The target is a carboxypeptidase-like protein from Flavobacteriaceae. Its binding site spans strands and neighbouring loops, where hydrophobic side chains lie among lysines and arginines.

Target sequence: MKKNLLIKSVYYFVFLISYVTFSQERVIEGIVTNSKNENLDFVNIGIKNKNIGTITDEEGNFQLVINDKNKEDTLSFSYVGFGELNLRISDVINNDIKNFKLKEKSTELDEIVIHTKKKKEKELGTTSYVSMVAGYVRADNDKNKNIQEFAKELKIKKPSKILDLNINLFNVNVDTTSFRVNFYSIKDDLPFEKISSKNIIIEQNIENGWNSFDLEKFNLKFENPVFITLEYLPKTKDEEEPFRYSGQLLGKSITRSSSFGTWDIKKGISMSMYVTVEQ

The starting design is a helical minibinder of 91 residues: MSLPEKKLEKYKKWIKEIPEDYDPLYELADSVAYSLDEEQEEALKEFLKAYYKKDKEGMEKILNGDFSEEFKEVLRGFKEFLEEEEEEKEE

Backbone model:
Amino acid sequence: MKKNLLIKSVYYFVFLISYVTFSQERVIEGIVTNSKNENLDFVNIGIKNKNIGTITDEEGNFQLVINDKNKEDTLSFSYVGFGELNLRISDVINNDIKNFKLKEKSTELDEIVIHTKKKKEKELGTTSYVSMVAGYVRADNDKNKNIQEFAKELKIKKPSKILDLNINLFNVNVDTTSFRVNFYSIKDDLPFEKISSKNIIIEQNIENGWNSFDLEKFNLKFENPVFITLEYLPKTKDEEEPFRYSGQLLGKSITRSSSFGTWDIKKGISMSMYVTVEQ
Amino acid sequence: MSLPEKKLEKYKKWIKEIPEDYDPLYELADSVAYSLDEEQEEALKEFLKAYYKKDKEGMEKILNGDFSEEFKEVLRGFKEFLEEEEEEKEE
């Protein structure tokens, strides 16, 4: 009897350990608003460097699938023009937080750069491609609404105004979609801190070949090297591969698939992406 | 399995000299997955085998073969990429 109870207790313990090691998925959901309770669309939401991220939809709603192992991690919210919101996931869960309010940043006056009389246009980045060569964004997590963010370092050496962003696309399977243009500081040859001053969201048709995103009206000026990114903003998580990017041989391409995600470096291919600047 | 993934598994079987945890073939497979015909795919296979065997004559035979200059440019670019990866690993 004692021997049979011990054997059953060990069996239940092994079963419970196996049940506990089956990590449970959890859904965090809610709505993101500004300080006036207005809904914020396309807010980046995620766990920094875990490749677990999403964006809010057009009504400011989101769903983020996480693993229970992440409950001691920080949930981060980012939107240009607002302070970053950071919450411990266990606090979100335990307090049943479903309403997330972002606070507007204080406005600073930008320094006005005096332009010379004679301005020249220059292309920065990769302006060519090889038709046989393409890349794609590797999704690390298929449970969430993945972004696709394409990064190019702009080696700016003198005051420059960004006129446009150009990317060569391949196997385009969507017509009209939304993109955000972002700017980052540089650390270790990767995008680091987001330094965007404006929330630039562009909805336009895309096609095979060169696609141009007009940025002139945003009056974007830089004096030092930065990363520019083009961020694909999917409407649903079930969207099939919308497109691939074209490339030129040698160099590297820098992309990521998640809000707050790690940057993926594809060596051997320079992404065919460039900007036109006036300087 | 996607087309690039199918090509990658095929390339792995060709190149037994590459450590399982090192993956320059994934970068190559991704880069050309949509673009090669059967003759070009076979030529790429033989070119990579020649590269890893240090068979310079084998590589030159393919580069002098009846292929488009665009495809030959791709082979040369892949060779240069692989050489850069080997130099970084040794340093």

The binder's helix 2 lies against target loop residues M132, A134 and Y136 and reaches R244 and K266. Its helix 5 also covers M132, then runs past the target's L249, L250 and K267. Nothing here is measured: structures and outcomes alike are computed. Each step mutates the best design so far, called the reference, and every mutation is in the binder.

## Step 1: E27H and Y34F

Here E27H with Y34F raises predicted binding. Both sit in helix 2. H27 gives up a salt bridge to the target's K266. F34, lacking tyrosine's hydroxyl, leaves R244 and settles against the target's M132, V133, A134 and F170. Elsewhere, binder E70 gains a hydrogen bond to the M132 backbone, and binder E85 loses its salt bridge to K267. Better hydrophobic burial may outweigh the lost charge pairs, though neither mutation is tested alone. Both carry forward.

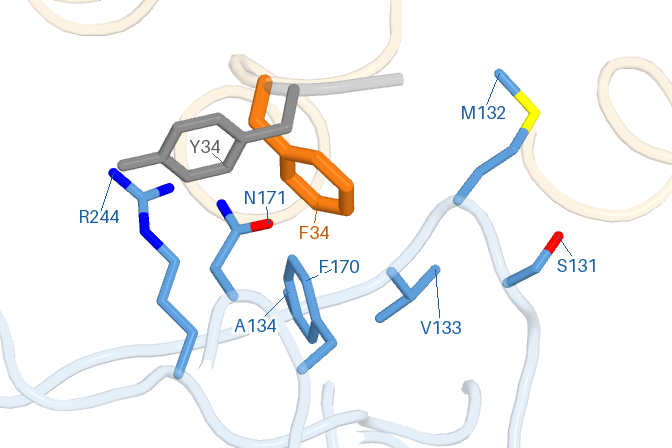
Y34F, with the old side chain in gray, the new in orange, and target residues including M132, F170 and R244 in blue. The close-ups each come from a single predicted structure, whose polar contacts are dashed; the description keeps to bonds found in a majority of the models.

## Step 2: D30Y and F81Y

Predicted affinity with D30Y and F81Y is badly compromised. In the reference, D30 pairs with the target's R138, and F81 in helix 5 rests on K267 and G268. The variant has no reliable pose, so the lost charge and the added hydroxyl are only suspects. Both mutations are dropped.

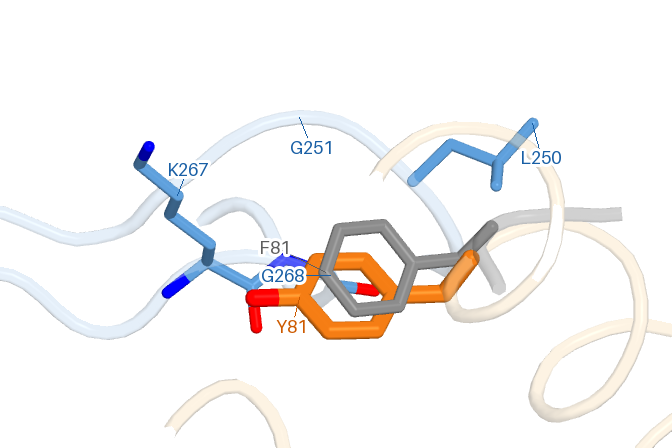
F81Y laid onto the earlier design's pose, near target L250, K267 and G268.

## Step 3: L28Y and F34V

The variant with L28Y and F34V is expected to bind far less tightly than the reference. L28 lies against the target's G268, where tyrosine could be crowded, and valine probably cannot fill the space of the F34 ring. No trustworthy complex emerges to test either idea, and the reference stands.

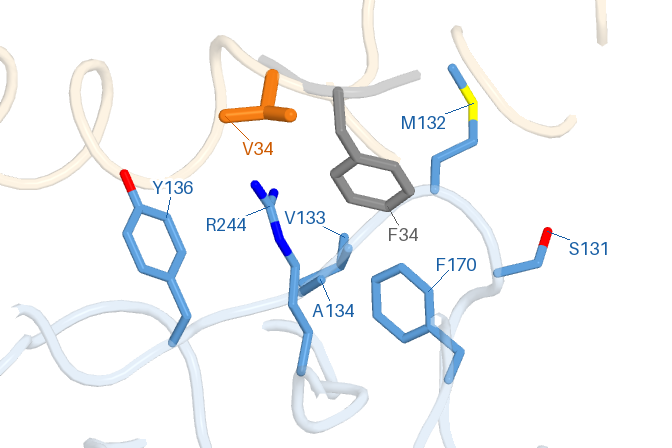
F34V laid onto the earlier design's pose, among target M132, V133, A134 and F170.

## Step 4: I15L and F34L

The computed outcome of I15L with F34L is a large loss of binding. I15, in helix 1, has no lasting contact with the target, which casts suspicion on the missing ring at 34. With the pose uncertain, an effect on the binder's fold is also possible. Neither is kept.

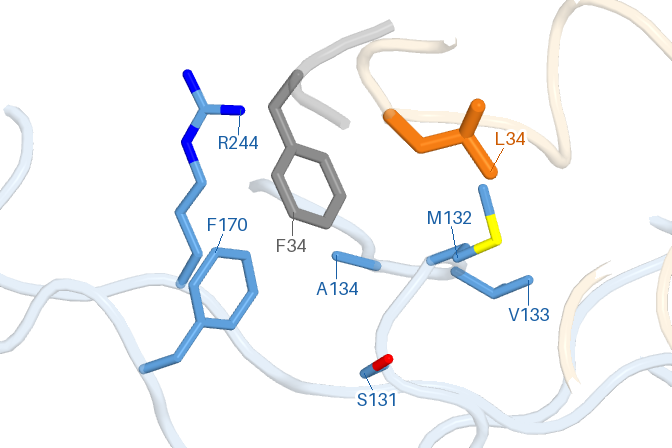
F34L beside target M132, A134, F170 and R244.

## Step 5: D30E

With D30E, the modelled interaction is favoured. Glutamate keeps the salt bridge to the target's R138, adds one to K266, and both packs against and hydrogen-bonds to Y136. The extra methylene seems to give the same charge a more useful reach. Binder F34 also trades contact with F170 for Y136. This becomes the reference.

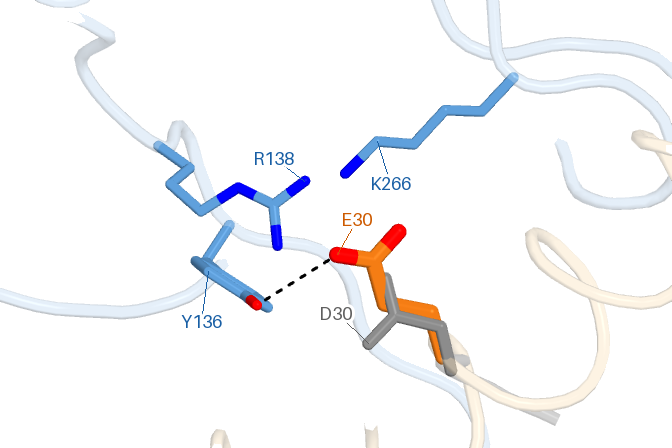
D30E with target Y136, R138 and K266.

## Step 6: E20G and E80Q

E20G and E80Q together raise predicted binding. Loop position 20 has no steady target contact before or after, and position 80 in helix 5 leans on the target's L250 either way. The contacts do not explain the gain. Both carry forward.

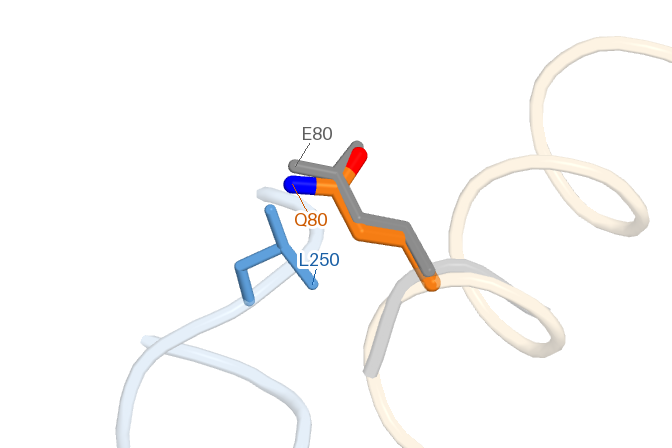
E80Q next to target L250.

## Step 7: L28F and E73K

Expected affinity with L28F and E73K is compromised. F28 extends its contact from the target's G268 to L249 and I269, and K73 also meets L249, but binder F78 loses its hold on that leucine. The new contacts may be displacing a better one. The reference stays.

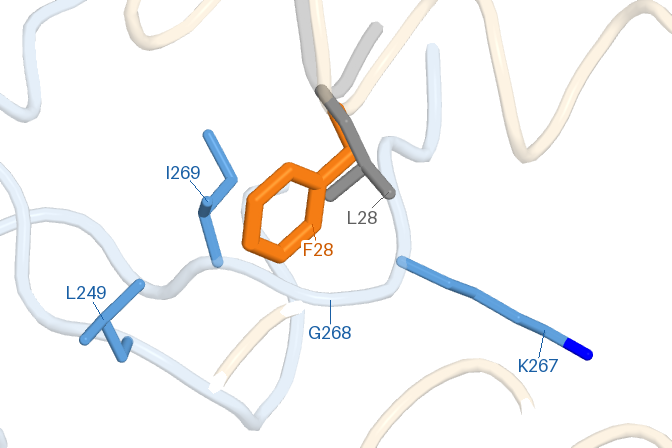
L28F near target L249, G268 and I269.

## Step 8: S35E and F81Y

The variant with S35E and F81Y is predicted to bind much more weakly than the reference. The small S35 hydrogen-bonds to the backbone of the target's M132, a role glutamate is unlikely to fill. F81Y again alters the ring facing K267 and G268. The binder cannot be placed with confidence, and either mutation could be responsible. Both are discarded.

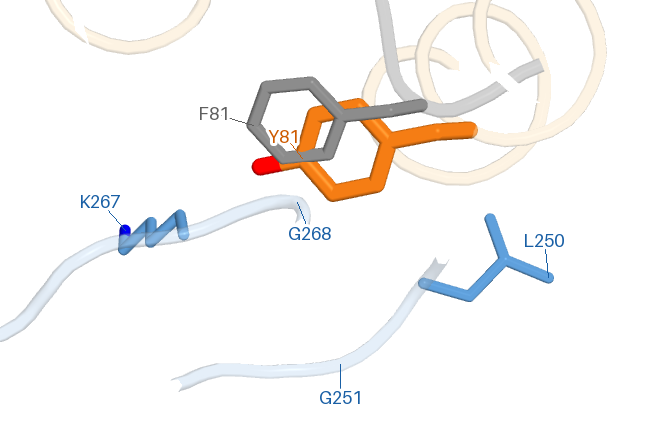
F81Y beside target L250, G251, K267 and G268.

## Step 9: E73F

The predicted outcome of E73F is essentially no change. Glutamate only grazes the target's V130 and L249, while phenylalanine packs against both. Added hydrophobic contact does not always pay, and the reference keeps E73.

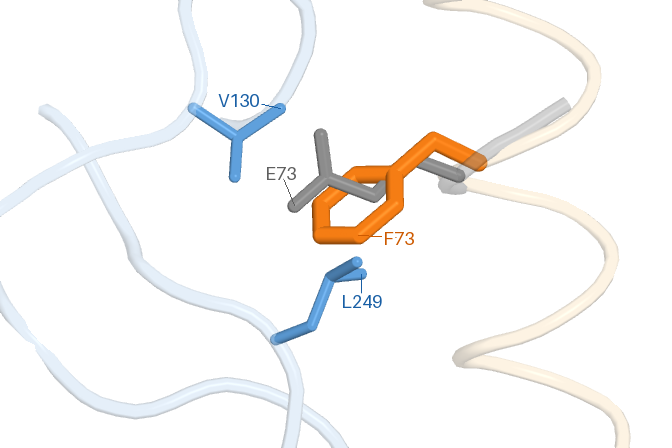
E73F with target V130 and L249.

## Step 10: F78M and E85R

With F78M and E85R, the modelled interaction is strongly disfavoured. Flexible methionine replaces the ring on the target's L249, and arginine puts positive charge near K267, which E85 only brushes. Either could hurt, but there is no dependable pose to consult. Neither is retained.

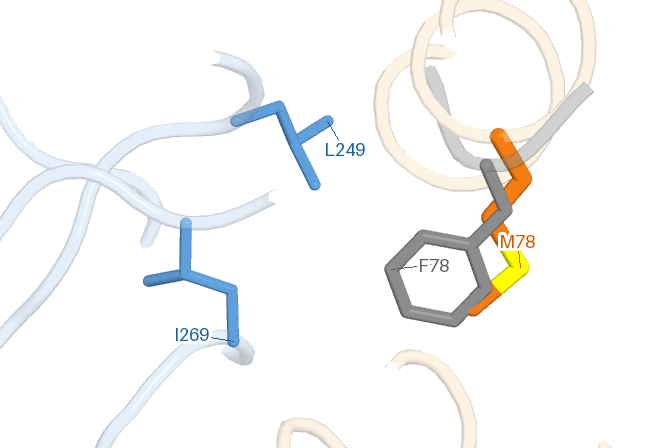
F78M near target L249 and I269.

## Step 11: E30D and S35E

Here E30D with S35E sharply lowers predicted binding. One shortens the side chain reaching the target's Y136 and K266, and the other replaces the serine on M132. The pose is unresolved. Earlier references tolerate D30, so S35E is the likelier main cause. Both are dropped.

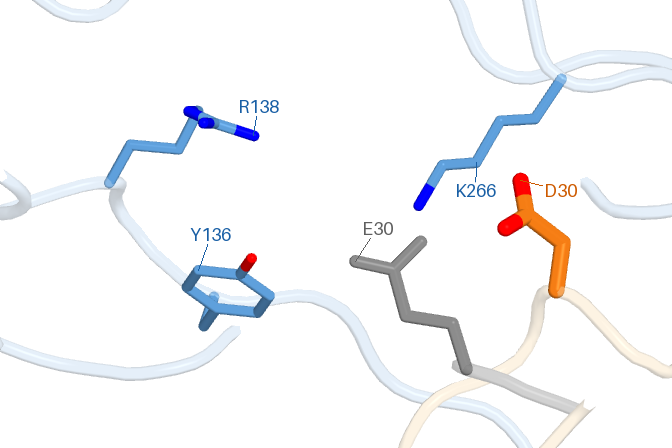
E30D beside target Y136, R138 and K266.

## Step 12: L36I

Computed affinity with L36I is about unaltered. Both isomers merely skim the target's M132 from a binder loop, so their branching probably matters little. L36 stays.

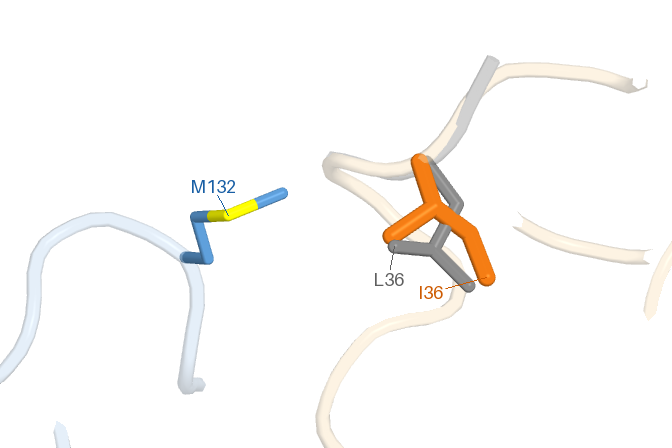
L36I next to target M132.

## Step 13: F34E

Taken alone, F34E is expected to bind far less tightly than the reference. F34 now rests against the target's F170 and R244, and glutamate exchanges that packing for a salt bridge to R244. The charge pair apparently cannot replace a buried aromatic surface, so F34 remains.

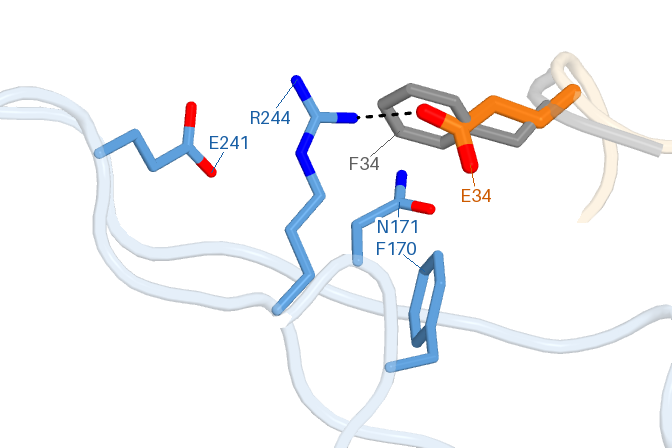
F34E among target F170, N171, E241 and R244.

## Step 14: F34R

The modelled outcome of F34R is a large loss of binding. Arginine removes the ring from the target's F170 and R244 and could repel the latter, though no reliable pose shows this. With both charges faring poorly, losing the ring is the simpler explanation. The reference stands.

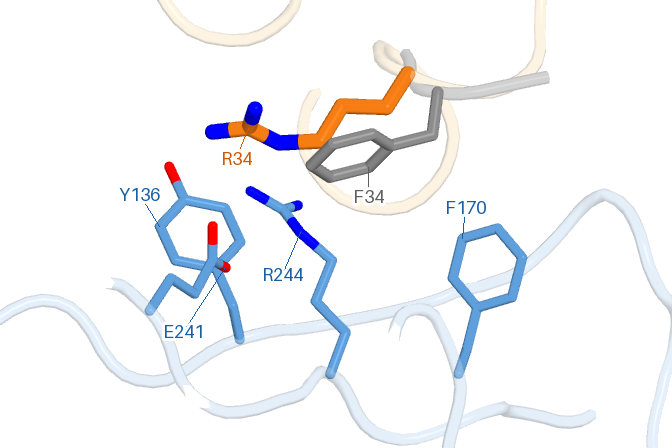
F34R near target Y136, F170, E241 and R244.

## Step 15: V32F

With V32F, the predicted interaction is heavily disfavoured. V32 in helix 2 scarcely reaches the target's M132 and V133, and the variant has no clear placement. A bulky ring may crowd the interface or the binder's own helices. Valine is kept.

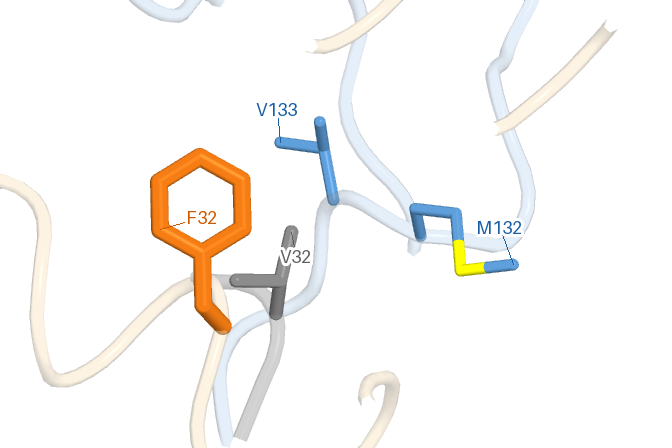
V32F beside target M132 and V133.

## Step 16: F34R and E84L

Here F34R with E84L greatly lowers computed binding. E84 in helix 5 makes only glancing contact with the target's L250, and the variant's pose is uncertain. F34R alone is enough for a large loss, so little can be learned about E84L. Neither is adopted.

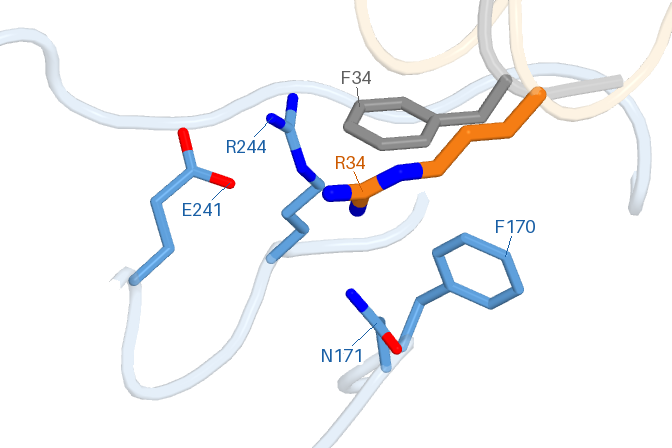
F34R laid onto the earlier design's pose, near target F170, E241 and R244.

## What this target wants

The best design comes from step 6 and carries E20G, E27H, D30E, Y34F and E80Q. It is predicted to bind far better than the start, with a confidently modelled interface.

Final sequence: MSLPEKKLEKYKKWIKEIPGDYDPLYHLAESVAFSLDEEQEEALKEFLKAYYKKDKEGMEKILNGDFSEEFKEVLRGFKQFLEEEEEEKEE

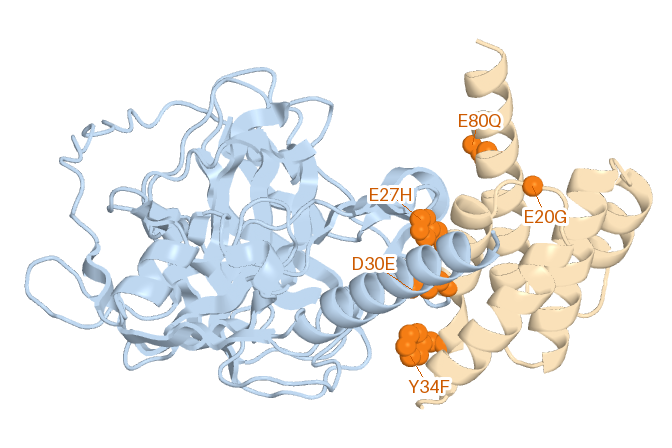
The final complex, with the target in pale blue, the binder in pale orange and side chains that differ from the start as orange spheres.

On the binder's helix 2, the predictions favour phenylalanine at 34, against the target's F170 and R244, and glutamate at 30, long enough to reach Y136 and K266. Binder S31 and S35 hydrogen-bond to the target backbone at A134 and M132, the former through its own backbone.

On helix 5, the best model has E70 hydrogen-bonding to the target's S131 and M132, with hydrophobic F71 and V74 covering M132, though these binder positions are never varied. The rings of F78 and F81 cover the target's L249 and its K267–G268 stretch, while Q80 rests on L250.

The predictions argue against charge at binder position 34 and bulk at 32. Paired mutations also suggest avoiding aliphatic residues at 34, glutamate at 35, aromatics at 28, methionine at 78 and tyrosine at 81. A new salt bridge or extra packing looks unlikely to help when it costs an existing aromatic contact.